# Mutations at a nanobody interface with an archaeal sugar phosphate isomerase/epimerase

The target is a sugar phosphate isomerase/epimerase from a Thermoplasmatota archaeon, possibly a single domain of it. The binder is a 113-residue nanobody.

Target sequence: MRLYVELYFSPSGKDPLEVVESLKEIGFEPVVGEYDFAQDYDTPSEYSKMVEELTRALRGTDTRFRLITRKD

Starting nanobody: QVQLVESGGGLVQPGRSLRLSCAASGYTISNKVVAWYRQAPGKQRELVASIFGDGSTKYADSVKGRFTISRDNGKNTVYLQMNSLKPEDTAVYYCNVVPVTYWGQGTQVTVSS

A model of the two together, with the target as the first chain:
């Protein structure tokens, strides 16, 4: 399974480059194409942890996001 | 493959203007956040200007009113118009596209008498 993230940055929010680095630090990789980031997972526990870390990383950044999951 | 190529730098006198270009290939930047950064010798890289997917813009305080970022979707290119240049604007200027975070070699801007 693969979790995709699409980000919506704000001019009043945290610097997009800093947000990108924060997501890379928690295991998301930038992707070229329809979405902005992706991370693979195998279990519901891994999925829950990834979403928790993502939400924490984006808290207070004024960056909106959408999550999309797909089988691989 | 994704490439970003910065151009338009040079040596100019204080008070003059330059227009920088950031041309992208292998990736469509029309709805992406594109930003100009600069780095002077011995200093950390700093954000100069950003253009967001909706066309809104953001500027560092040191360049507000003098610099303008813009996008030409037809050319897949972002520009930085730099007016009223000052010696403290001397730096290598880089463009960056979020999230893929590619950096080119940059373009040197030198403002000196």
């Amino acid at each position: 399974m693969r979790l995709y993230v699409e980000l919506y940055f704000s001019p009043s929010g945290k610097d997009p480059l800093e947000v990108v680095e924060s997501l890379k630090e928690i295991g998301f990789e930038p992707v070229v194409g329809e979405y902005d980031f992706a991370q693979d997972y195998d279990t519901p526990s891994e999925y829950s942890k990834m979403v928790e870390e993502l939400t924490r990383a984006l808290r207070g950044t004024d960056t909106r996001f959408r999550l999309i999951t797909r089988k691989d | 493959q994704v490439q970003l190529v910065e151009s338009g730098g040079g040596l100019v006198q204080p008070g003059r203007s330059l227009r920088l270009s950031c041309a992208a290939s292998g990736y469509t930047i029309s709805n992406k956040v594109v930003a100009w950064y600069r780095q002077a010798p011995g200093k950390q890289r700093e954000l100069v200007a950003s253009i967001f997917g909706d066309g809104s813009t953001k500027y560092a305080d040191s360049v507000k009113g003098r610099f303008t970022i813009s996008r030409d979707n037809g050319k897949n290119t972002v520009y930085l118009q730099m007016n009223s240049l000052k010696p403290e604007d001397t730096a290598v200027y880089y463009c960056n596209v979020v999230p893929v975070t590619y950096w080119g070699q940059g373009t040197q801007v030198t403002v000196s008498s």

The site spans a target loop carrying Phe9, Ser10 and Pro11, a helix carrying Pro16, Leu17 and Val20, and a second loop that runs from Pro30 into a strand at Asp36 and Phe37. Nanobody residues are numbered sequentially along the chain.

Every structure and outcome here comes from computation, not from an assay. Each variant is compared with the template, the best design up to that point.

## The Phe9 loop and the Asp36 strand

Introducing Y27W and F52Y into the starting nanobody is predicted to strengthen binding. In CDR1, Trp27 rests on target Val32, as the tyrosine did. In CDR2, Tyr52 keeps the phenylalanine's contacts with target Phe9, Ser10 and Pro11 and also reaches Pro16. Binder Lys32 gains a hydrogen bond to the backbone of target Gly33, and binder Pro99 now meets target Val20. Larger aromatic side chains may cover these surfaces more fully, although neither mutation can be credited alone. Both enter the template.

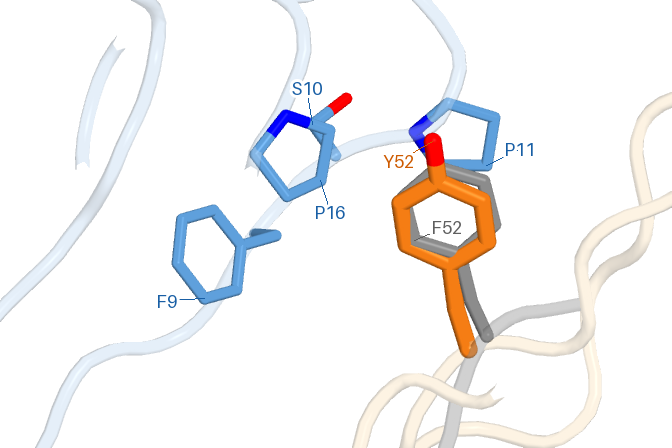
F52Y beside target Phe9, Ser10, Pro11 and Pro16, with the old side chain in gray, the new one in orange and target residues in blue. Throughout, dashed lines are the polar contacts of just the one model drawn; the description keeps to bonds found in a majority of the models.

According to the model, Y52R likely diminishes binding severely. The tyrosine lay against target Phe9, Ser10, Pro11 and Pro16, whereas the arginine variant has no reliable placement on the target. A flexible, charged side chain is probably a poor substitute for a ring on this largely nonpolar patch.

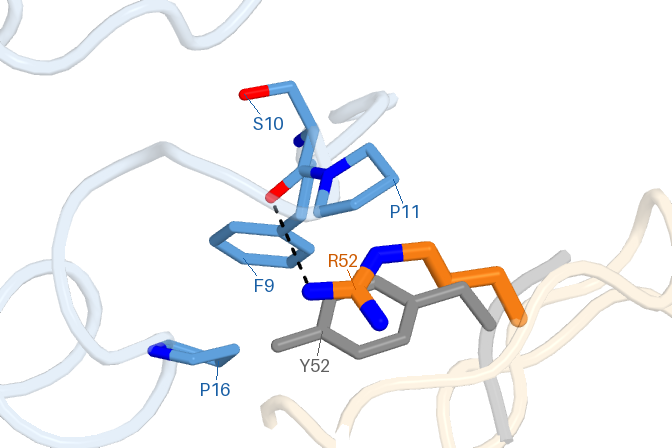
Y52R with target Phe9, Ser10, Pro11 and Pro16.

Together, Y52F and P99M greatly weaken predicted affinity, and the model cannot settle on a bound arrangement. The pair removes the hydroxyl from binder Tyr52 and replaces the CDR3 proline that sat against target Val20, Pro30, Asp36 and Phe37. Proline restrains the backbone, so methionine may loosen the loop, but the two effects are not separated.

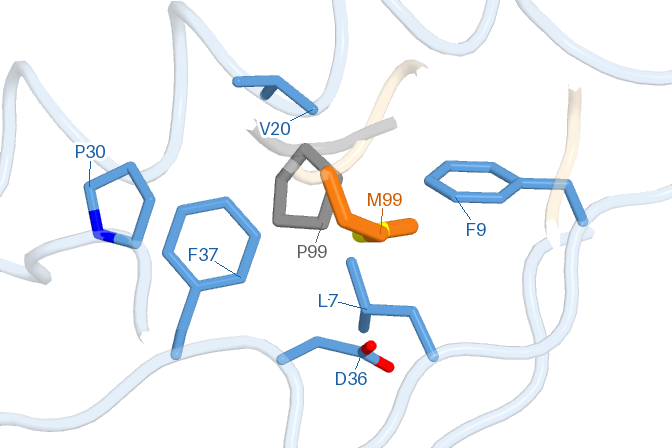
P99M among target Leu7, Phe9, Val20, Pro30, Asp36 and Phe37.

The computed effect of V33Y on binding is favorable. In the template, this CDR1 valine touches only target Phe9, while the tyrosine spans Phe9 and Pro16. Contact with target Val20 also passes from binder Pro99 to Val98. Aromatic rings pack well against both phenylalanine and proline, which plausibly explains the gain. Tyr33 is carried forward.

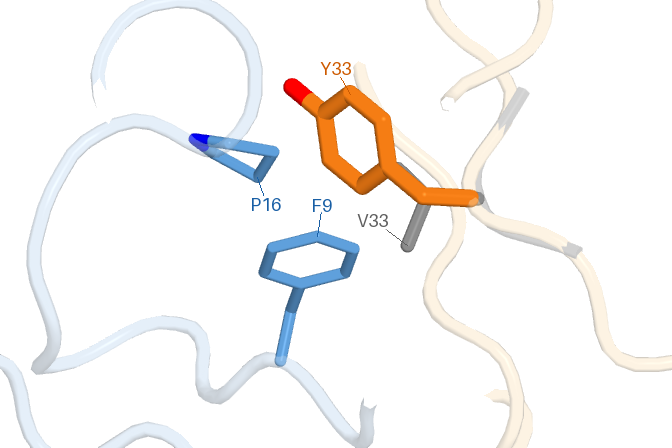
V33Y next to target Phe9 and Pro16.

If the new template is edited by Y52R and P99I, it is expected to bind far less strongly. Binder Tyr52 covered target Phe9, Ser10 and Pro11, and binder Pro99 met target Pro30, Asp36 and Phe37, but the variant yields no dependable complex. Arg52 was already very damaging alone, so little can be concluded about the isoleucine.

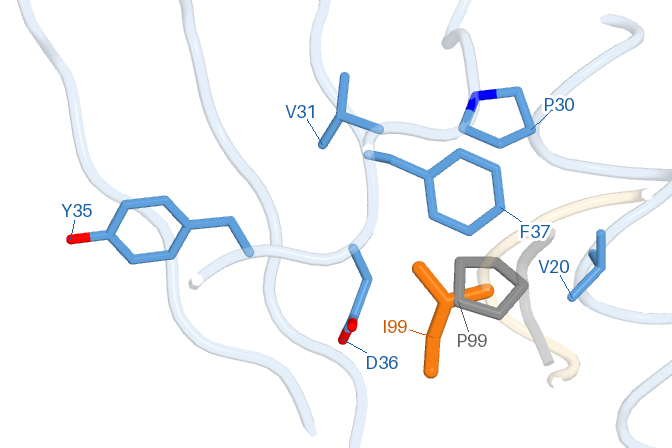
P99I near target Val20, Pro30, Val31, Tyr35, Asp36 and Phe37.

## The helix and the loops on either side

The model suggests that T101A has essentially no effect on binding. This CDR3 threonine only grazes target Leu17, and alanine makes no persistent contact. Binder Trp27 picks up target Gly33, and the Val20 contact returns from binder Val98 to Pro99. The threonine appears to contribute little, and the template is unchanged.

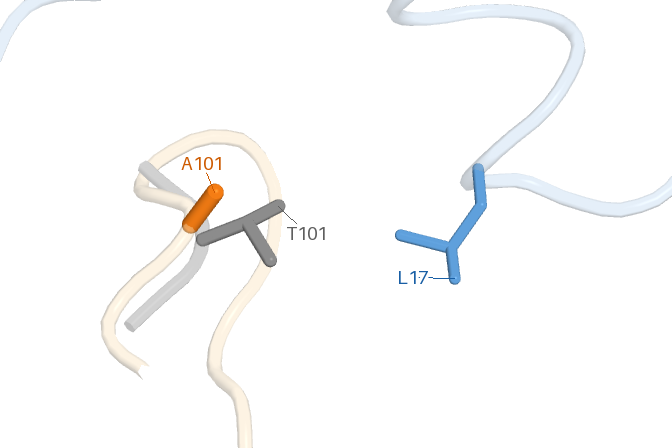
T101A beside target Leu17.

Combining W27Y with K32Y sharply lowers predicted affinity. Binder Tyr27 still lies on target Val32, and binder Tyr32 keeps the hydrogen bond to the Gly33 backbone, but the lysine's salt bridge to target Asp36 is gone. Binder Val2, Tyr33 and Pro99 also lose their contacts with target Val32, Phe9 and Pro30, respectively. Removing the charge pair is a plausible cause, though the smaller ring at position 27 may share in the loss.

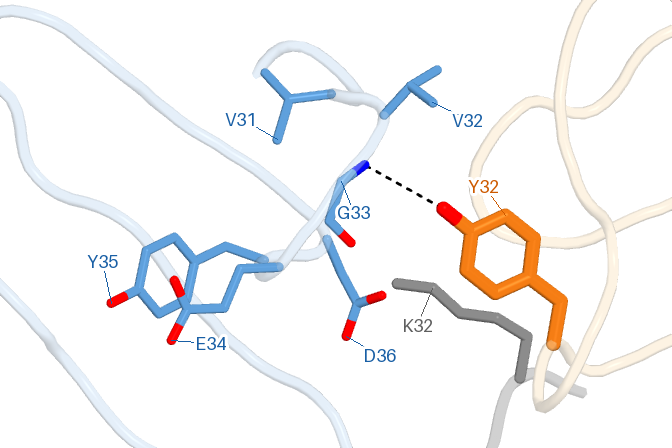
K32Y alongside the target segment from Val31 to Asp36.

For Y33K with Y52I, the calculated effect on binding is strongly unfavorable. The two binder tyrosines jointly covered target Phe9, Ser10, Pro11 and Pro16, and without them no credible binding mode emerges. A charged lysine and a branched isoleucine presumably cannot reproduce that broad ring surface, although their individual costs are unknown.

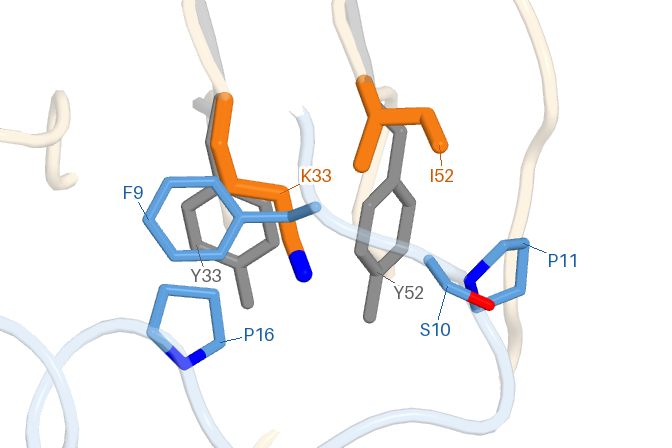
Y52I and Y33K with target Phe9, Ser10, Pro11 and Pro16.

With V100N, the nanobody is predicted to bind about as strongly as the template. The CDR3 valine lies along target Pro30, Val31 and Val32, while asparagine holds no lasting contact. The contacts do not explain why this loss is tolerated; the valine's packing may simply be worth little. The mutation is not retained.

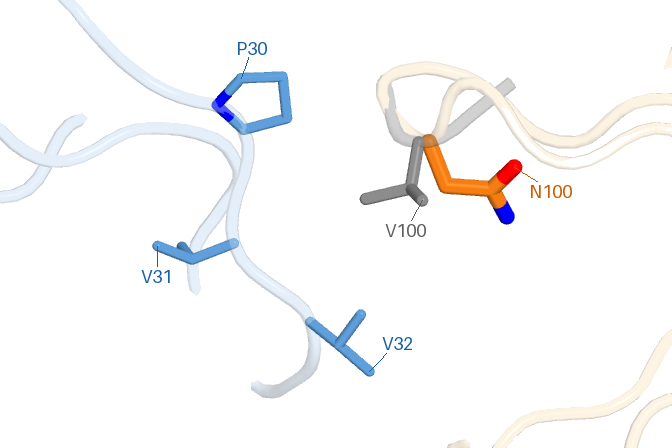
V100N near target Pro30, Val31 and Val32.

## CDR2 and CDR3 across the site

Judging by the model, Y52T likely reduces binding. Threonine touches only target Pro11, giving up the tyrosine's contacts with Phe9 and Ser10. Binder Ser56 comes against Pro11 as well, while binder Val98 loses target Val20. The short side chain seems unable to cover the loop as the ring does.

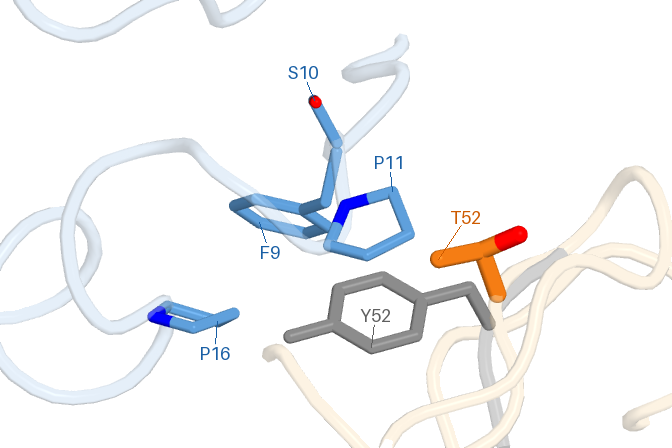
Y52T with target Phe9, Ser10, Pro11 and Pro16.

T101L leaves predicted affinity about where it is. Threonine brushes target Leu17, and the longer leucine makes only glancing contact with Leu17 and Glu21. Since neither alanine nor leucine makes a clear difference, this position probably sits at the rim of the interface. The template keeps Thr101.

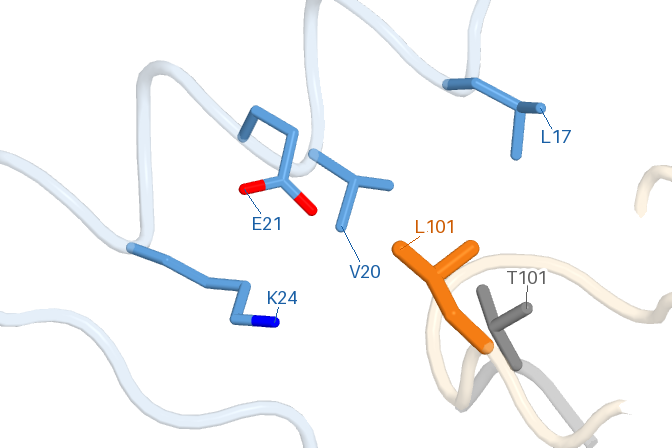
T101L facing target Leu17, Val20, Glu21 and Lys24.

The modelled effect of P99N on binding is unfavorable. Asparagine stays against target Asp36 and Phe37 and adds a hydrogen bond to Asp36, but it loses the proline's contact with target Pro30. The new bond apparently does not repay the lost packing and backbone restraint. A need for proline's shape would also fit the earlier methionine and isoleucine variants, though each carried a second mutation.

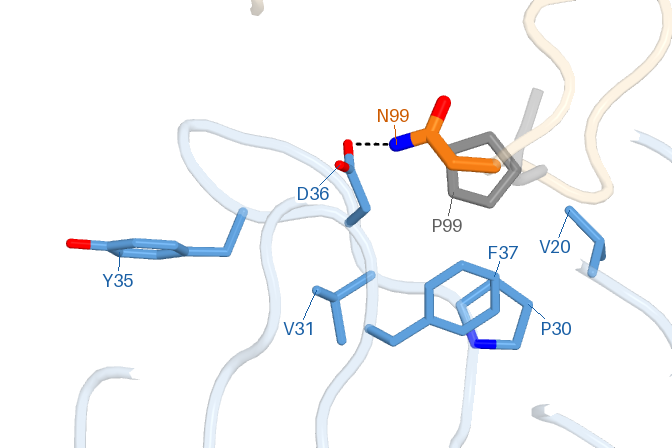
P99N among target Val20, Pro30, Val31, Tyr35, Asp36 and Phe37.

If W27Y and V98K are introduced together, binding is expected to be much weaker. In the template, binder Trp27 rests on target Val32, and Val98 in CDR3 sits against target Phe9, Pro16 and Val20. The variant docks differently: Tyr27 packs against and hydrogen-bonds to target Glu46, and Lys98 forms a salt bridge with target Glu53. A charge is probably unwelcome in the valine's nonpolar surroundings, but the lysine is not tested alone.

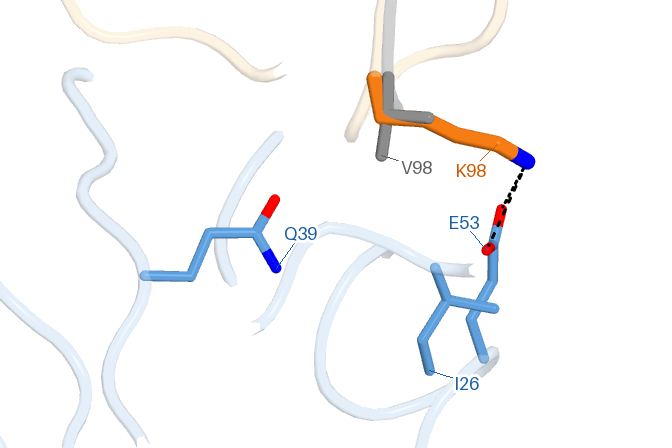
V98K with target Ile26, Gln39 and Glu53, the old binder overlaid on the new pose.

The model indicates that Y33V with Y52F likely diminishes binding. Both binder positions return to their starting residues and reach the same partners as the tyrosines: Val33 meets target Phe9 and Pro16, and Phe52 meets target Phe9, Ser10 and Pro11. Only the contact between binder Val98 and target Val20 disappears. The decline agrees with the earlier benefit of V33Y and leaves the value of the Tyr52 hydroxyl unresolved.

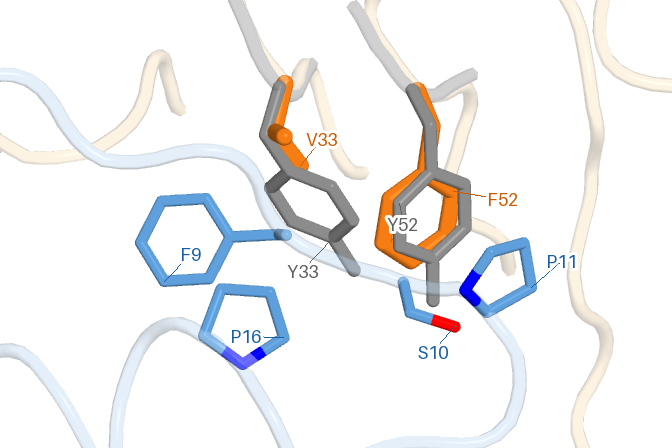
Y52F and Y33V with target Phe9, Ser10, Pro11 and Pro16.

Y52N greatly weakens computed affinity. Asparagine hydrogen-bonds to the backbone of target Phe9 but gives up the ring's packing against Phe9, Ser10 and Pro11. Binder Lys32 gains a hydrogen bond to the backbone of target Tyr35. As with arginine and threonine, polar groups here seem unable to make up for the missing aromatic surface.

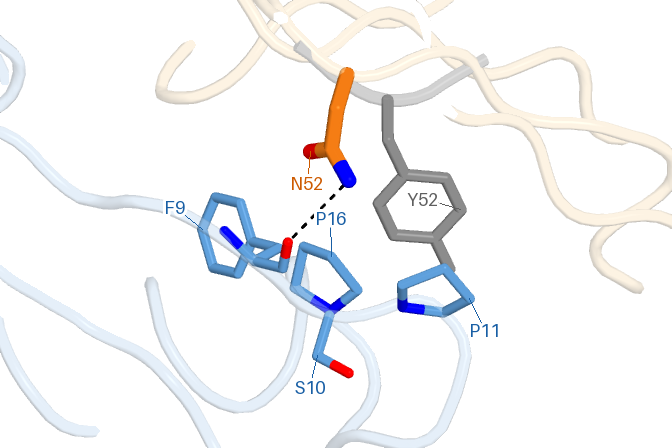
Y52N with target Phe9, Ser10, Pro11 and Pro16.

The predicted effect of N96V with V100F on binding is favorable. At the base of CDR3, Val96 sits against target Leu17, which the asparagine only skimmed. Phe100 lays a larger side chain along target Pro30, Val31 and Val32, the residues its valine predecessor touched, and binder Thr101 gains contact with target Val20. Added nonpolar packing is the likely source of the gain, but either mutation could be responsible. Both are kept.

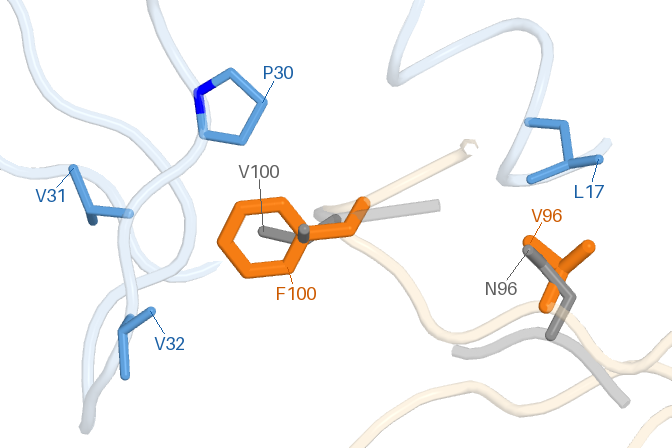
V100F and N96V with target Leu17, Pro30, Val31 and Val32.

## The assembled interface

The best design carries Y27W, V33Y, F52Y, N96V and V100F. It is predicted to bind far more strongly than the starting nanobody, and its interface is modelled with confidence.

Final nanobody: QVQLVESGGGLVQPGRSLRLSCAASGWTISNKYVAWYRQAPGKQRELVASIYGDGSTKYADSVKGRFTISRDNGKNTVYLQMNSLKPEDTAVYYCVVVPFTYWGQGTQVTVSS

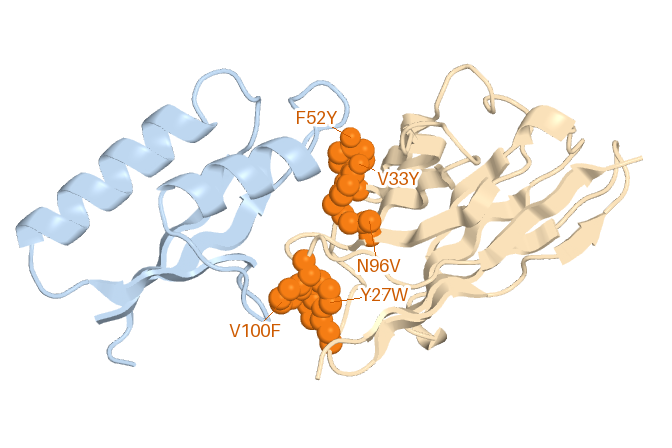
The whole final complex, with the target in pale blue, the binder in pale orange and side chains that differ from the start as orange spheres.

The predictions favor aromatic side chains at binder positions 33 and 52, covering target Phe9, Ser10, Pro11 and Pro16. Tyrosine serves at both, although its advantage over phenylalanine at 52 is not isolated. In CDR3 they favor proline at 99, against target Pro30, Asp36 and Phe37, and appear to favor a nonpolar residue at 98, against Phe9, Pro16 and Val20.

Around this core, with support only from paired mutations, the favored design has Lys32 paired with target Asp36, Trp27 on target Val32, Val96 on target Leu17 and Phe100 along target Pro30 to Val32. Binder Tyr37 and Trp103 also lie on Leu17, and binder Lys58 hydrogen-bonds to the backbone of target Pro11, but these positions are not varied. Position 101 tolerates both a smaller and a larger side chain.

The predictions argue against small polar or charged residues at 52 and against replacing Pro99, even when the substitute gains a hydrogen bond. Less certainly, they argue against lysine at 33 or 98 and against removing the charge at 32.